The target is a SulA-like SOS-response cell division inhibitor from Idiomarina, possibly a single domain of it.

Target sequence: MQTKLQTLIQQGLVWHGQVTDNQTATLSSGFSSLDTALGGGWQYPGLHEWQLQTPFSEQALLLPLIQHAVQQKLSVFWVNPPAWLSAAGLHHYGLNESMQVVVQTSAEKAAWAFEQILQTKNALALGWFAQKETTAQSVRRWYKAAQTGQMGVVLSEPALNEEARAYSNRVRLKLGESGVTLDILKRKVGWPLEGVVLN

Starting antibody Fv, with the heavy chain (HC) and light chain (LC) each numbered sequentially: VH: EVQLVESGGGLVQPGGSLRLSCAASGFTFSLYFMSWVRQAPGKGLEWVSLIGLSDISTYYADSVKGRFTISRDNSKNTLYLQMNSLRAEDTAVYYCARDNEPVVITGLGVWGQGTLVTVSS VL: DIQMTQSPSSLSASVGDRVTITCQASQDISKDLNWYQQKPGKAPKLLIYDAKKLQTGVPSRFSGSGSGTDFTFTISSLQPEDIATYYCQQDGPFPFTFGQGTKVEIK

The predicted pose of the binder on its target:
Amino acid sequence: MQTKLQTLIQQGLVWHGQVTDNQTATLSSGFSSLDTALGGGWQYPGLHEWQLQTPFSEQALLLPLIQHAVQQKLSVFWVNPPAWLSAAGLHHYGLNESMQVVVQTSAEKAAWAFEQILQTKNALALGWFAQKETTAQSVRRWYKAAQTGQMGVVLSEPALNEEARAYSNRVRLKLGESGVTLDILKRKVGWPLEGVVLN
Amino acid sequence: EVQLVESGGGLVQPGGSLRLSCAASGFTFSLYFMSWVRQAPGKGLEWVSLIGLSDISTYYADSVKGRFTISRDNSKNTLYLQMNSLRAEDTAVYYCARDNEPVVITGLGVWGQGTLVTVSS
Amino acid sequence: DIQMTQSPSSLSASVGDRVTITCQASQDISKDLNWYQQKPGKAPKLLIYDAKKLQTGVPSRFSGSGSGTDFTFTISSLQPEDIATYYCQQDGPFPFTFGQGTKVEIK
């Protein structure tokens, strides 16, 4: 499916996302349109926010991300995942327990655990936090931790206030008529972009 | 099975130094937070220090801050406690302990047998 | 630092008795409270974590309850092998702290 993203690419709006800065590594999102918009994919080391406007919408981004992480021999850490992503859900993604760790704990302990994971090399950290738990200070600590490790994703409900946070990229996932779409509220390279369709 | 074995205890004079080691086996050492806990003769338990998954995150009881350094070598499955400027009140059995679950503080589920440190002139 | 106060400091009970030990934190620690058993000459053993969760392999006569500042540890029917010192410990804010311990003896 042709998308608004392809139109924006033709207009040169993603030139920042395709800058050949070979010092910026990326992990593919699994969607060529999104990878182009993000400058190759999710930057690592880095910290990214996925705001889930529609319940379960993270599935569209999780499966390809985890498949690429496994290909790059990353260990996957799941911090307070929703119940439908329990151990049974991990078997659905074709992952065995030797390549990933599931962490279930209180919000305060989860934030500290997430920081420790982000400092771990060859790790992909996935953390489900309420917006009240993603304070500017917490996100700054996580971002700094990620710079010594690999990559993290913070999954949360949409922010009521669009206050600045130290994420590399911030996206909001929505279920639309033609599938999952997303708005890029902030990206490391380039301007915000709305209406990206994931095919 | 899961084991923690401390070593390096002994007799040392006040102001001296000592390094404790804890050899871990039977589990994926690099996924667990690790602690040192001490117990003076005839006294209760005192938490001494905790280390995260690497040397980046370390925490100490006030009584040992600035004198003790916790560290780990994940390639050798070994936890360390460097003790400097030792005092008589540091005399205790020192236990190495692992948190009960990976990557979470949930109680110390695995303990070594302890190593005795005696600080005496 | 959070002070943990155990009561009583010691007790004697008969086999089969219900034994209760309390632990009070100087500040709200939610459910971040663990209970340990230590027999003479041995390392401590975790019995209860997160205030009420029973550790794997621990007999069901042991239980914990409470949240916030007031916590209770119970042995529903004391057995001879339960002679030990019991410690509560908070693992919320650093530094982690233990109670003073409760020595349990058989009459």
């Amino acid at each position: 499916m042709q998308t608004k993203l392809q139109t924006l690419i033709q207009q040169g709006l993603v030139w920042h996302g395709q800058v050949t800065d070979n010092q910026t590594a990326t992990l593919s999102s699994g969607f060529s349109s999104l990878d182009t918009a993000l400058g190759g994919g999710w930057q690592y080391p880095g910290l990214h926010e996925w705001q889930l406007q529609t319940p379960f919408s993270e599935q569209a981004l999780l499966l390809p991300l985890i498949q690429h992480a496994v290909q790059q021999k990353l260990s996957v850490f799941w911090v307070n995942p929703p119940a439908w992503l329990s151990a049974a859900g991990l078997h659905h993604y074709g992952l065995n327990e030797s390549m990933q760790v599931v962490v279930q704990t209180s919000a305060e302990k989860a934030a500290w655990a997430f920081e420790q994971i982000l400092q771990t090399k060859n790790a992909l950290a996935l953390g489900w936090f309420a917006q009240k738990e993603t304070t500017a200070q917490s996100v700054r600590r996580w971002y700094k931790a990620a710079q010594t490790g690999q990559m993290g994703v913070v999954l949360s409900e949409p922010a009521l206030n669009e206050e600045a946070r130290a994420y590399s990229n911030r996206v909001r996932l929505k279920l639309g008529e033609s599938g999952v779409t997303l708005d890029i509220l902030k990206r490391k390279v380039g301007w915000p972009l709305e209406g990206v369709v994931l095919n | 099975e899961v084991q923690l074995v401390e070593s390096g205890g002994g007799l040392v004079q006040p102001g001296g130094s000592l390094r404790l080691s804890c050899a871990a086996s039977g589990f994926t050492f690099s996924l667990y937070f690790m602690s040192w806990v001490r117990q003076a003769p005839g006294k209760g338990l005192e938490w001494v220090s905790l280390i995260g998954l690497s040397d980046i995150s370390t925490y100490y009881a006030d009584s040992v801050k600035g004198r003790f350094t916790i560290s780990r070598d994940n390639s050798k499955n070994t936890l360390y406690l460097q003790m400097n400027s030792l005092r008589a009140e540091d005399t205790a059995v020192y236990y190495c302990a692992r948190d009960n679950e990976p990557v979470v503080i949930t109680g110390l589920g695995v303990w070594g047998q302890g190593t005795l440190v005696t600080v005496s002139s | 630092d959070i002070q943990m106060t155990q009561s009583p400091s010691s007790l004697s009970a008969s086999v089969g008795d219900r034994v209760t030990i309390t632990c009070q934190a100087s500040q709200d620690i939610s459910k971040d409270l663990n209970w340990y058993q230590q027999k003479p000459g041995k390392a401590p053993k975790l019995l209860i974590y997160d205030a009420k969760k029973l550790q794997t392999g621990v007999p069901s006569r042991f239980s914990g309850s409470g949240s916030g500042t007031d916590f209770t540890f119970t042995i529903s029917s004391l057995q001879p092998e339960d002679i030990a010192t019991y410690y509560c410990q908070q693992d919320g804010p650093f530094p982690f702290t233990f109670g003073q311990g409760t020595k349990v003896e058989i009459k």

All structures and outcomes here were computed rather than measured, so real binding may differ.

Round 1 tried HC L31→I + S54→I. L31 lay against the target's F77 and V101, while S54 only grazed target Q119. The variant scored far below the starting design, which remained the running best. The model could not place the antibody reliably, so there were no new contacts to interpret and no way to tell which mutation was responsible.

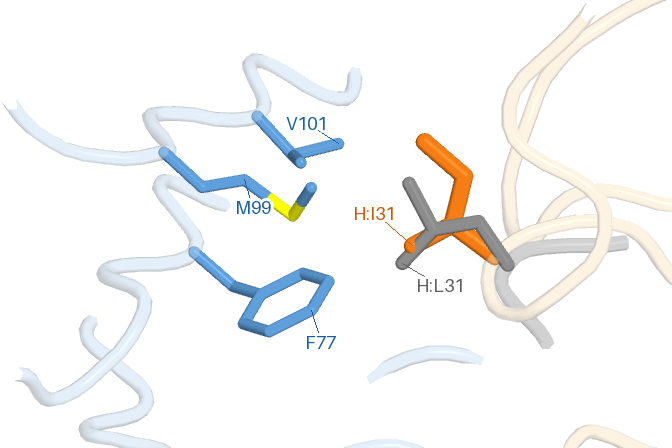
HC L31→I near target F77, M99 and V101, with the old side chain in gray, the new one in orange and target residues in blue. The close-ups each come from a single predicted structure, whose polar contacts are dashed; the text counts only contacts that most of the models share.

Round 2 combined HC S54→D + I56→V + Y59→D. S54 brushed target Q119, I56 rested against it, and Y59 leaned on target W112. The result fell far below the running best, again without a trustworthy binding position. Replacing an aromatic ring with a charged carboxylate beside a tryptophan could have been costly, but the three mutations could not be separated.

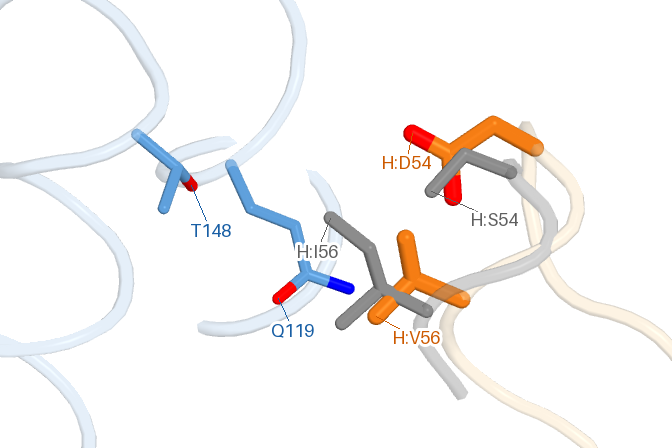
HC I56→V and S54→D with target Q119 and T148.

Round 3 made a single mutation, HC T106→K, in CDR-H3, where the threonine had only slight contact with target K109. This design scored above the running best and replaced it. The lysine formed a hydrogen bond to the backbone of target Q104, in a loop that its long, flexible side chain could reach. That bond probably outweighed the accompanying loss of a salt bridge between LC D50 and target K109.

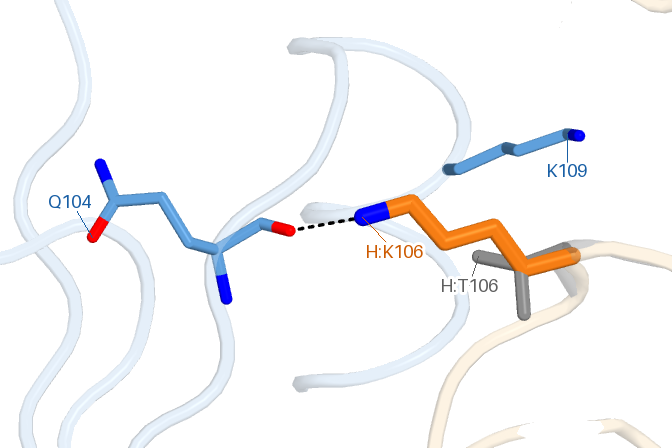
HC T106→K with target Q104 and K109.

In round 4, HC D99→S altered a CDR-H3 residue that had no lasting contact with the target. It scored below the running best. The serine did not engage the target either, but HC I105 stopped nestling against target K109. The aspartate may have helped shape the loop, an indirect role that a list of interface contacts would miss.

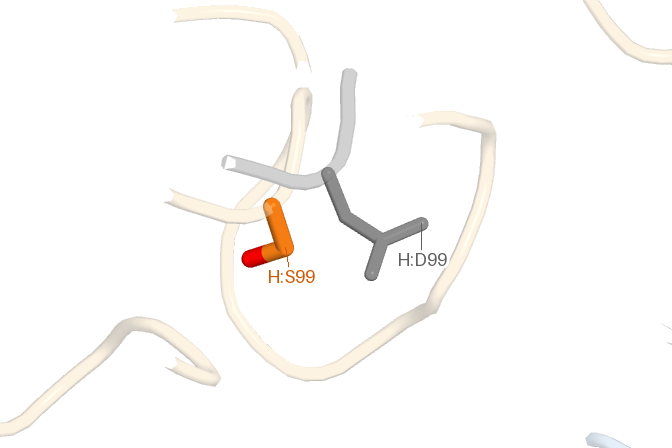
Close-up of HC D99→S, with no target residue near enough to be drawn.

Round 5 paired HC F33→N + I105→T. F33 lay against target W112 and Q116. I105 touched target K109 and W112 and shared a backbone hydrogen bond with K109. Scoring above the running best, the pair was carried forward. N33 kept the contact with W112 but gave up Q116, as did HC L53. T105 retained the backbone bond and the W112 contact, and added another hydrogen bond to K109. Either that bond or the reduced bulk at HC 33 could have helped.

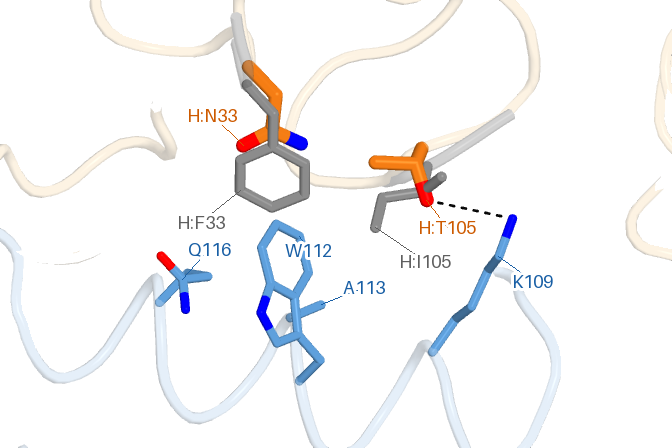
HC I105→T and F33→N with target K109, W112, A113 and Q116.

Round 6 introduced HC N33→L + T105→P + LC K31→Y. HC N33 touched target W112, HC T105 touched W112 and made two hydrogen bonds with target K109, and LC K31 had no consistent partner on the target. The combination scored above the running best and took its place.

HC L33 offered W112 a nonpolar surface. HC P105 kept the backbone bond to K109 and fitted against both K109 and W112, so the threonine's extra bond was dispensable in this setting. LC Y31 stayed clear of the target. Elsewhere in CDR-H3, HC P102 gained contact with target V101, and HC V104 with target V103. Proline restricts backbone motion and may have settled the loop against this strand, though the gain belonged to the three mutations together.

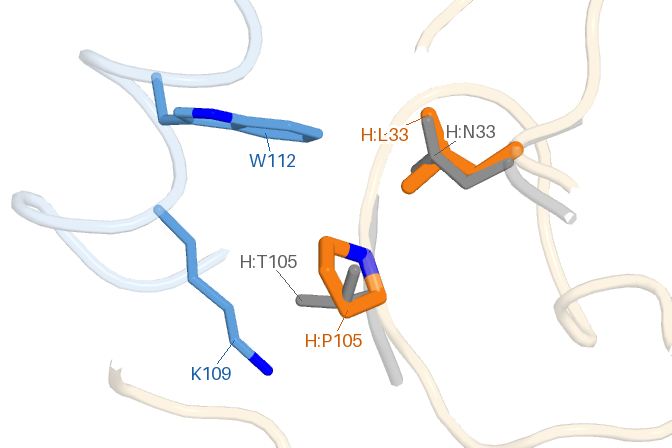
HC T105→P and N33→L with target K109 and W112.

Round 7 tested HC G52→R + P105→I. G52 was only just in contact with target Q116, and P105 sat against target K109 and W112, with its backbone bond to K109. The score dropped far below the running best, and no dependable complex was predicted. Since earlier designs had docked with isoleucine at HC 105, the likelier culprit was the arginine, a long charged side chain in a spot that previously had none.

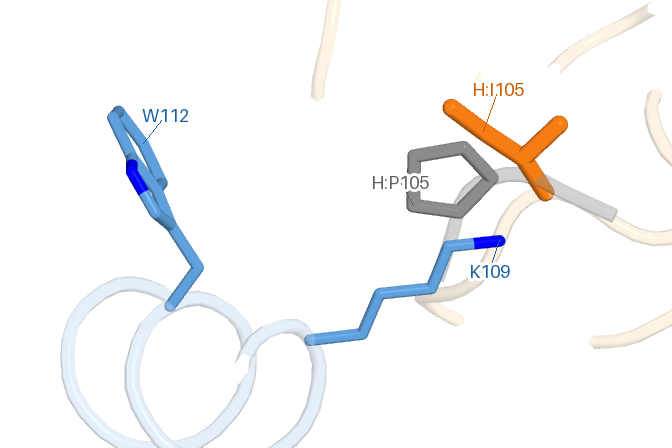
HC P105→I with target K109 and W112.

Round 8 brought HC L31→P + Y59→W. L31 covered target F77 and V101, and Y59 by now both touched target W112 and hydrogen-bonded to it. The variant scored about level with the running best, which was retained. P31 preserved both hydrophobic contacts, while W59 stayed against W112 without the hydrogen bond. HC L53 picked up target F77 and I117, but target K109 lost its nonpolar contact with HC P105 and a backbone bond with LC D91. Gains and losses seemed to cancel.

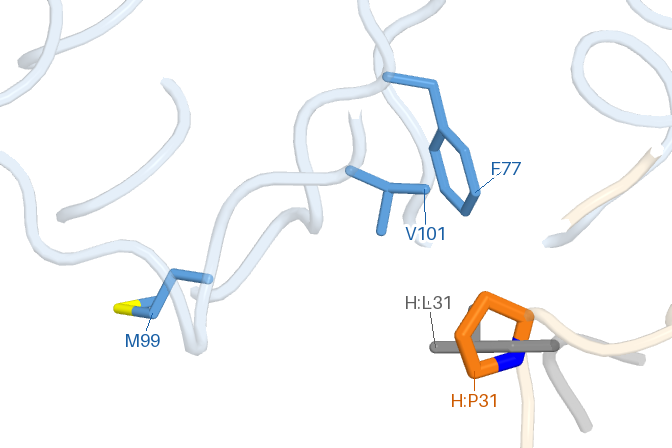
HC L31→P with target F77, M99 and V101.

Round 9 applied HC L31→G + V103→W + LC D91→S. HC L31 contacted target F77 and V101, and HC V103 sat among target F77, V103, A113 and I117. LC D91 held target K109 through a salt bridge and a backbone hydrogen bond. This set scored far below the running best.

HC G31 lost its hold on the target. HC W103 kept F77 and I117 but reached target Q116 and T120 in place of V103 and A113, suggesting that it was too large for the valine's niche. LC S91 still hydrogen-bonded to K109 but could not pair with its charge. HC P102 and V104 lost their contacts with target V101 and V103, and HC Y59 lost its bond to target W112. New contacts from HC L53, S54 and S57 apparently did not make up for all this.

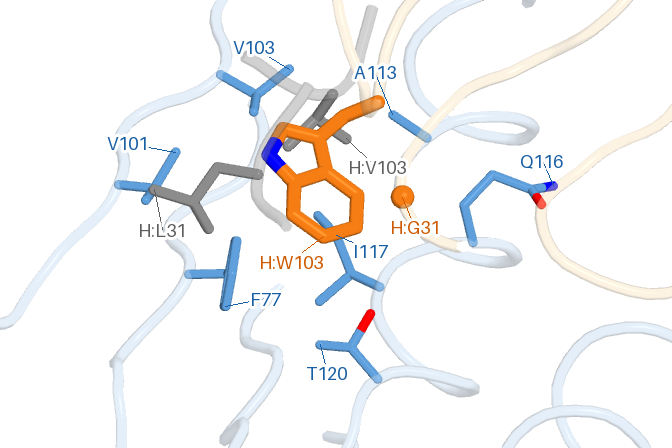
HC V103→W and L31→G with target F77, V101, V103, A113, Q116, I117 and T120.

Round 10 changed only HC Y59→L, replacing the ring that lay against target W112 and hydrogen-bonded to it. The design landed far below the running best. Leucine made no persistent contact with the target. Being hydrophobic was evidently not enough here, probably because leucine lacks the reach and broad face of an aromatic ring.

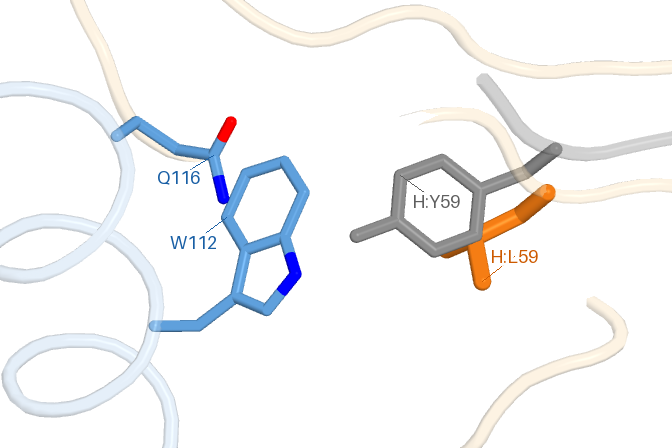
HC Y59→L with target W112 and Q116.

In round 11, HC S57→V replaced a serine that hydrogen-bonded to target Q116 and Q119. It scored below the running best. The valine touched Q116 but, having no hydroxyl, made neither bond. Its neighbors also loosened, with HC I56 leaving Q119 and HC Y59 no longer lying against target W112. The two glutamine amides appeared to prefer a small polar partner.

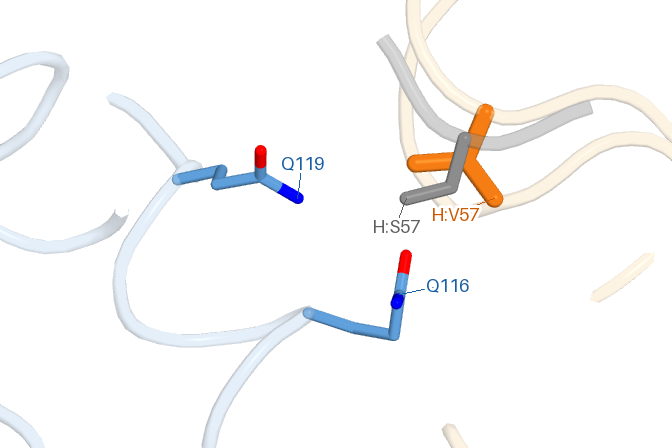
HC S57→V with target Q116 and Q119.

Round 12 tried HC L33→F, putting the starting residue back where leucine touched target W112. The score came out far below the running best. Phenylalanine contacted both W112 and target Q116, yet HC P105 lost its fit against target K109. The larger ring may have crowded the remodeled CDR-H3, although the contacts alone did not explain so large a drop.

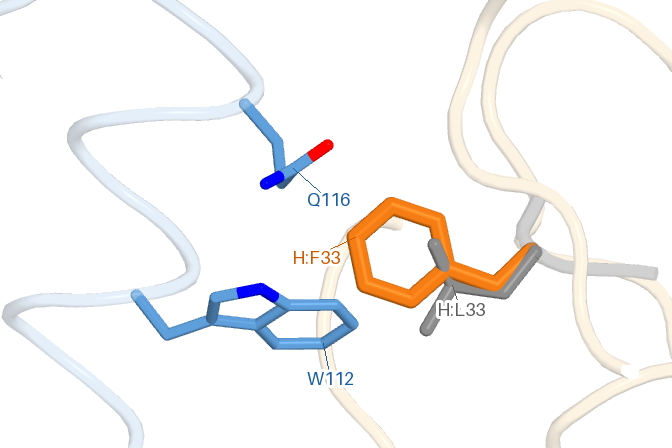
HC L33→F with target W112 and Q116.

Round 13 combined HC Y59→L + V103→L + LC F94→V. HC Y59 and LC F94 both lay against target W112, the tyrosine also hydrogen-bonding to it, and HC V103 contacted target F77, V103, A113 and I117. The variant scored below the running best.

The antibody shifted on the target. HC L103 kept A113 and I117, traded F77 and V103 for target L5 and I9, and gained a backbone bond to W112. HC L31 moved from target F77 and V101 to I9 and Q10. HC L59 touched W112, but LC V94 did not. The shift may explain why the penalty was smaller than for Y59→L alone, and it made individual effects hard to assign.

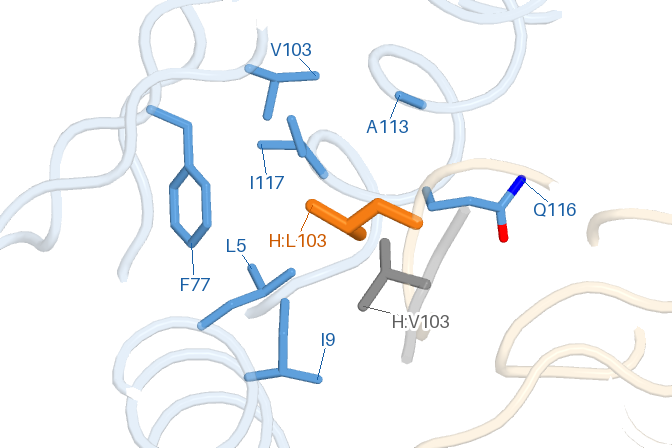
HC V103→L, with the old binder laid onto the new pose, beside target L5, I9, F77, V103, A113, Q116 and I117.

Round 14 made the mutation HC G52→S, at the glycine that skimmed target Q116. It scored about the same as the running best, which stayed in place. The serine added a hydrogen bond to Q116. A small side chain could therefore fit, but the new bond may only have repaid the cost of stripping water from the two polar groups.

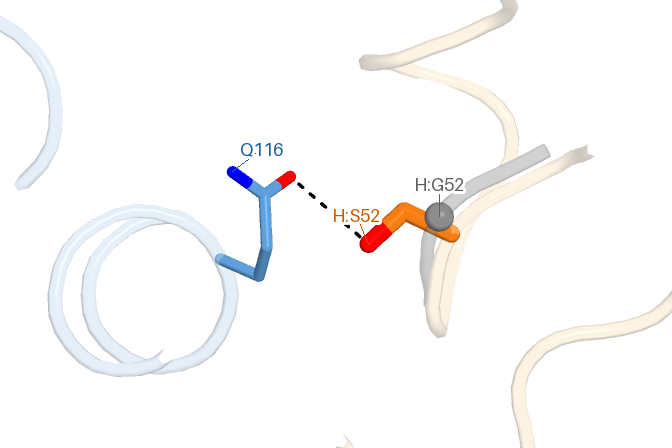
HC G52→S with target Q116.

Round 15 paired HC Y59→F + LC D91→E. HC Y59 touched and hydrogen-bonded to target W112, while LC D91 made its salt bridge and backbone bond with target K109. Together they scored below the running best. F59 kept the ring contact without the hydrogen bond, and E91 retained only a faint contact with K109. HC V104 also lost target V103, and HC P105 no longer fitted against K109. Glutamate has the same charge as aspartate, so its extra length may have spoiled the geometry, though the missing tyrosine hydroxyl could also have contributed.

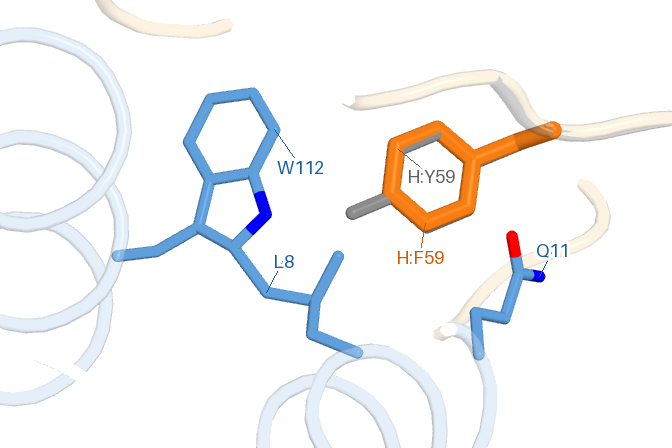
HC Y59→F, with the old binder laid onto the new pose, beside target L8, Q11 and W112.

Round 16 tested HC L50→Y + I56→L + Y59→P. L50 and Y59 both touched target W112, Y59 with a hydrogen bond as well, and I56 rested on target Q119. The design scored far below the running best. Y50 and L56 kept their predecessors' partners, but P59 lost the target, and HC S57 lost its bonds to target Q116 and Q119. Proline probably both removed a useful ring and distorted the neighboring backbone, although it was not tested alone.

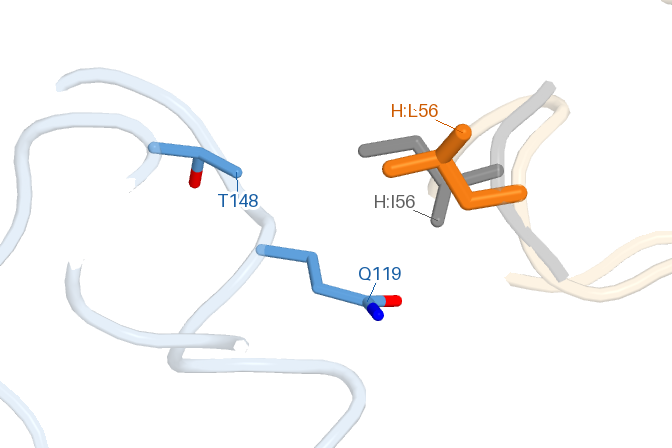
HC I56→L with target Q119 and T148.

The best design overall was the one from round 6, carrying HC F33→L + I105→P + T106→K + LC K31→Y. It scored far above the starting design, and its interface was predicted with confidence.

Final sequence: VH: EVQLVESGGGLVQPGGSLRLSCAASGFTFSLYLMSWVRQAPGKGLEWVSLIGLSDISTYYADSVKGRFTISRDNSKNTLYLQMNSLRAEDTAVYYCARDNEPVVPKGLGVWGQGTLVTVSS VL: DIQMTQSPSSLSASVGDRVTITCQASQDISYDLNWYQQKPGKAPKLLIYDAKKLQTGVPSRFSGSGSGTDFTFTISSLQPEDIATYYCQQDGPFPFTFGQGTKVEIK

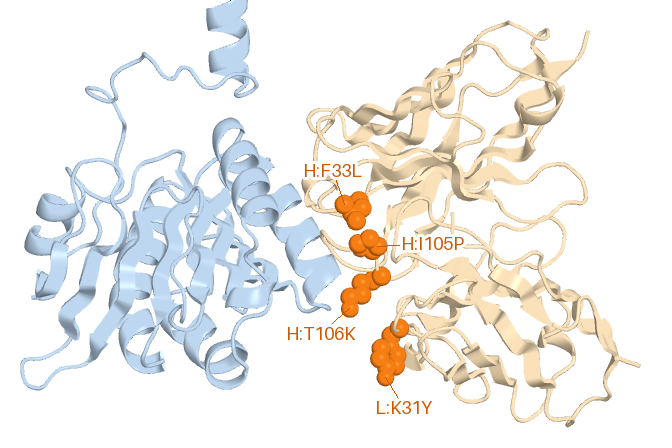
The whole final complex, with the target in pale blue, the binder in pale orange and the side chains that differ from the start as orange spheres.

The predictions favored a binder that surrounded target W112 and paired with the charge of target K109. Around W112, they favored an aromatic ring at HC 59, with tyrosine best supported, and leucine over phenylalanine at HC 33, alongside HC L50 and LC F94. K109 was held by aspartates at LC 32 and 91 and a backbone bond from HC P105, while a lysine at HC 106 reached the backbone of target Q104.

The hydrophobic patch of target F77, V101, V103, A113 and I117 was best served by modest nonpolar side chains: valine at HC 103, supported by HC L31, P102 and V104. Target Q116 and Q119 favored a small hydrogen-bonding residue at HC 57, with glycine or serine at HC 52.

The predictions argued against a nonaromatic residue at HC 59, valine at HC 57 and serine in place of HC D99. Bulkier residues at HC 52 or 103 and replacements for LC D91 also looked unfavorable, though these were seen only in combination with other mutations.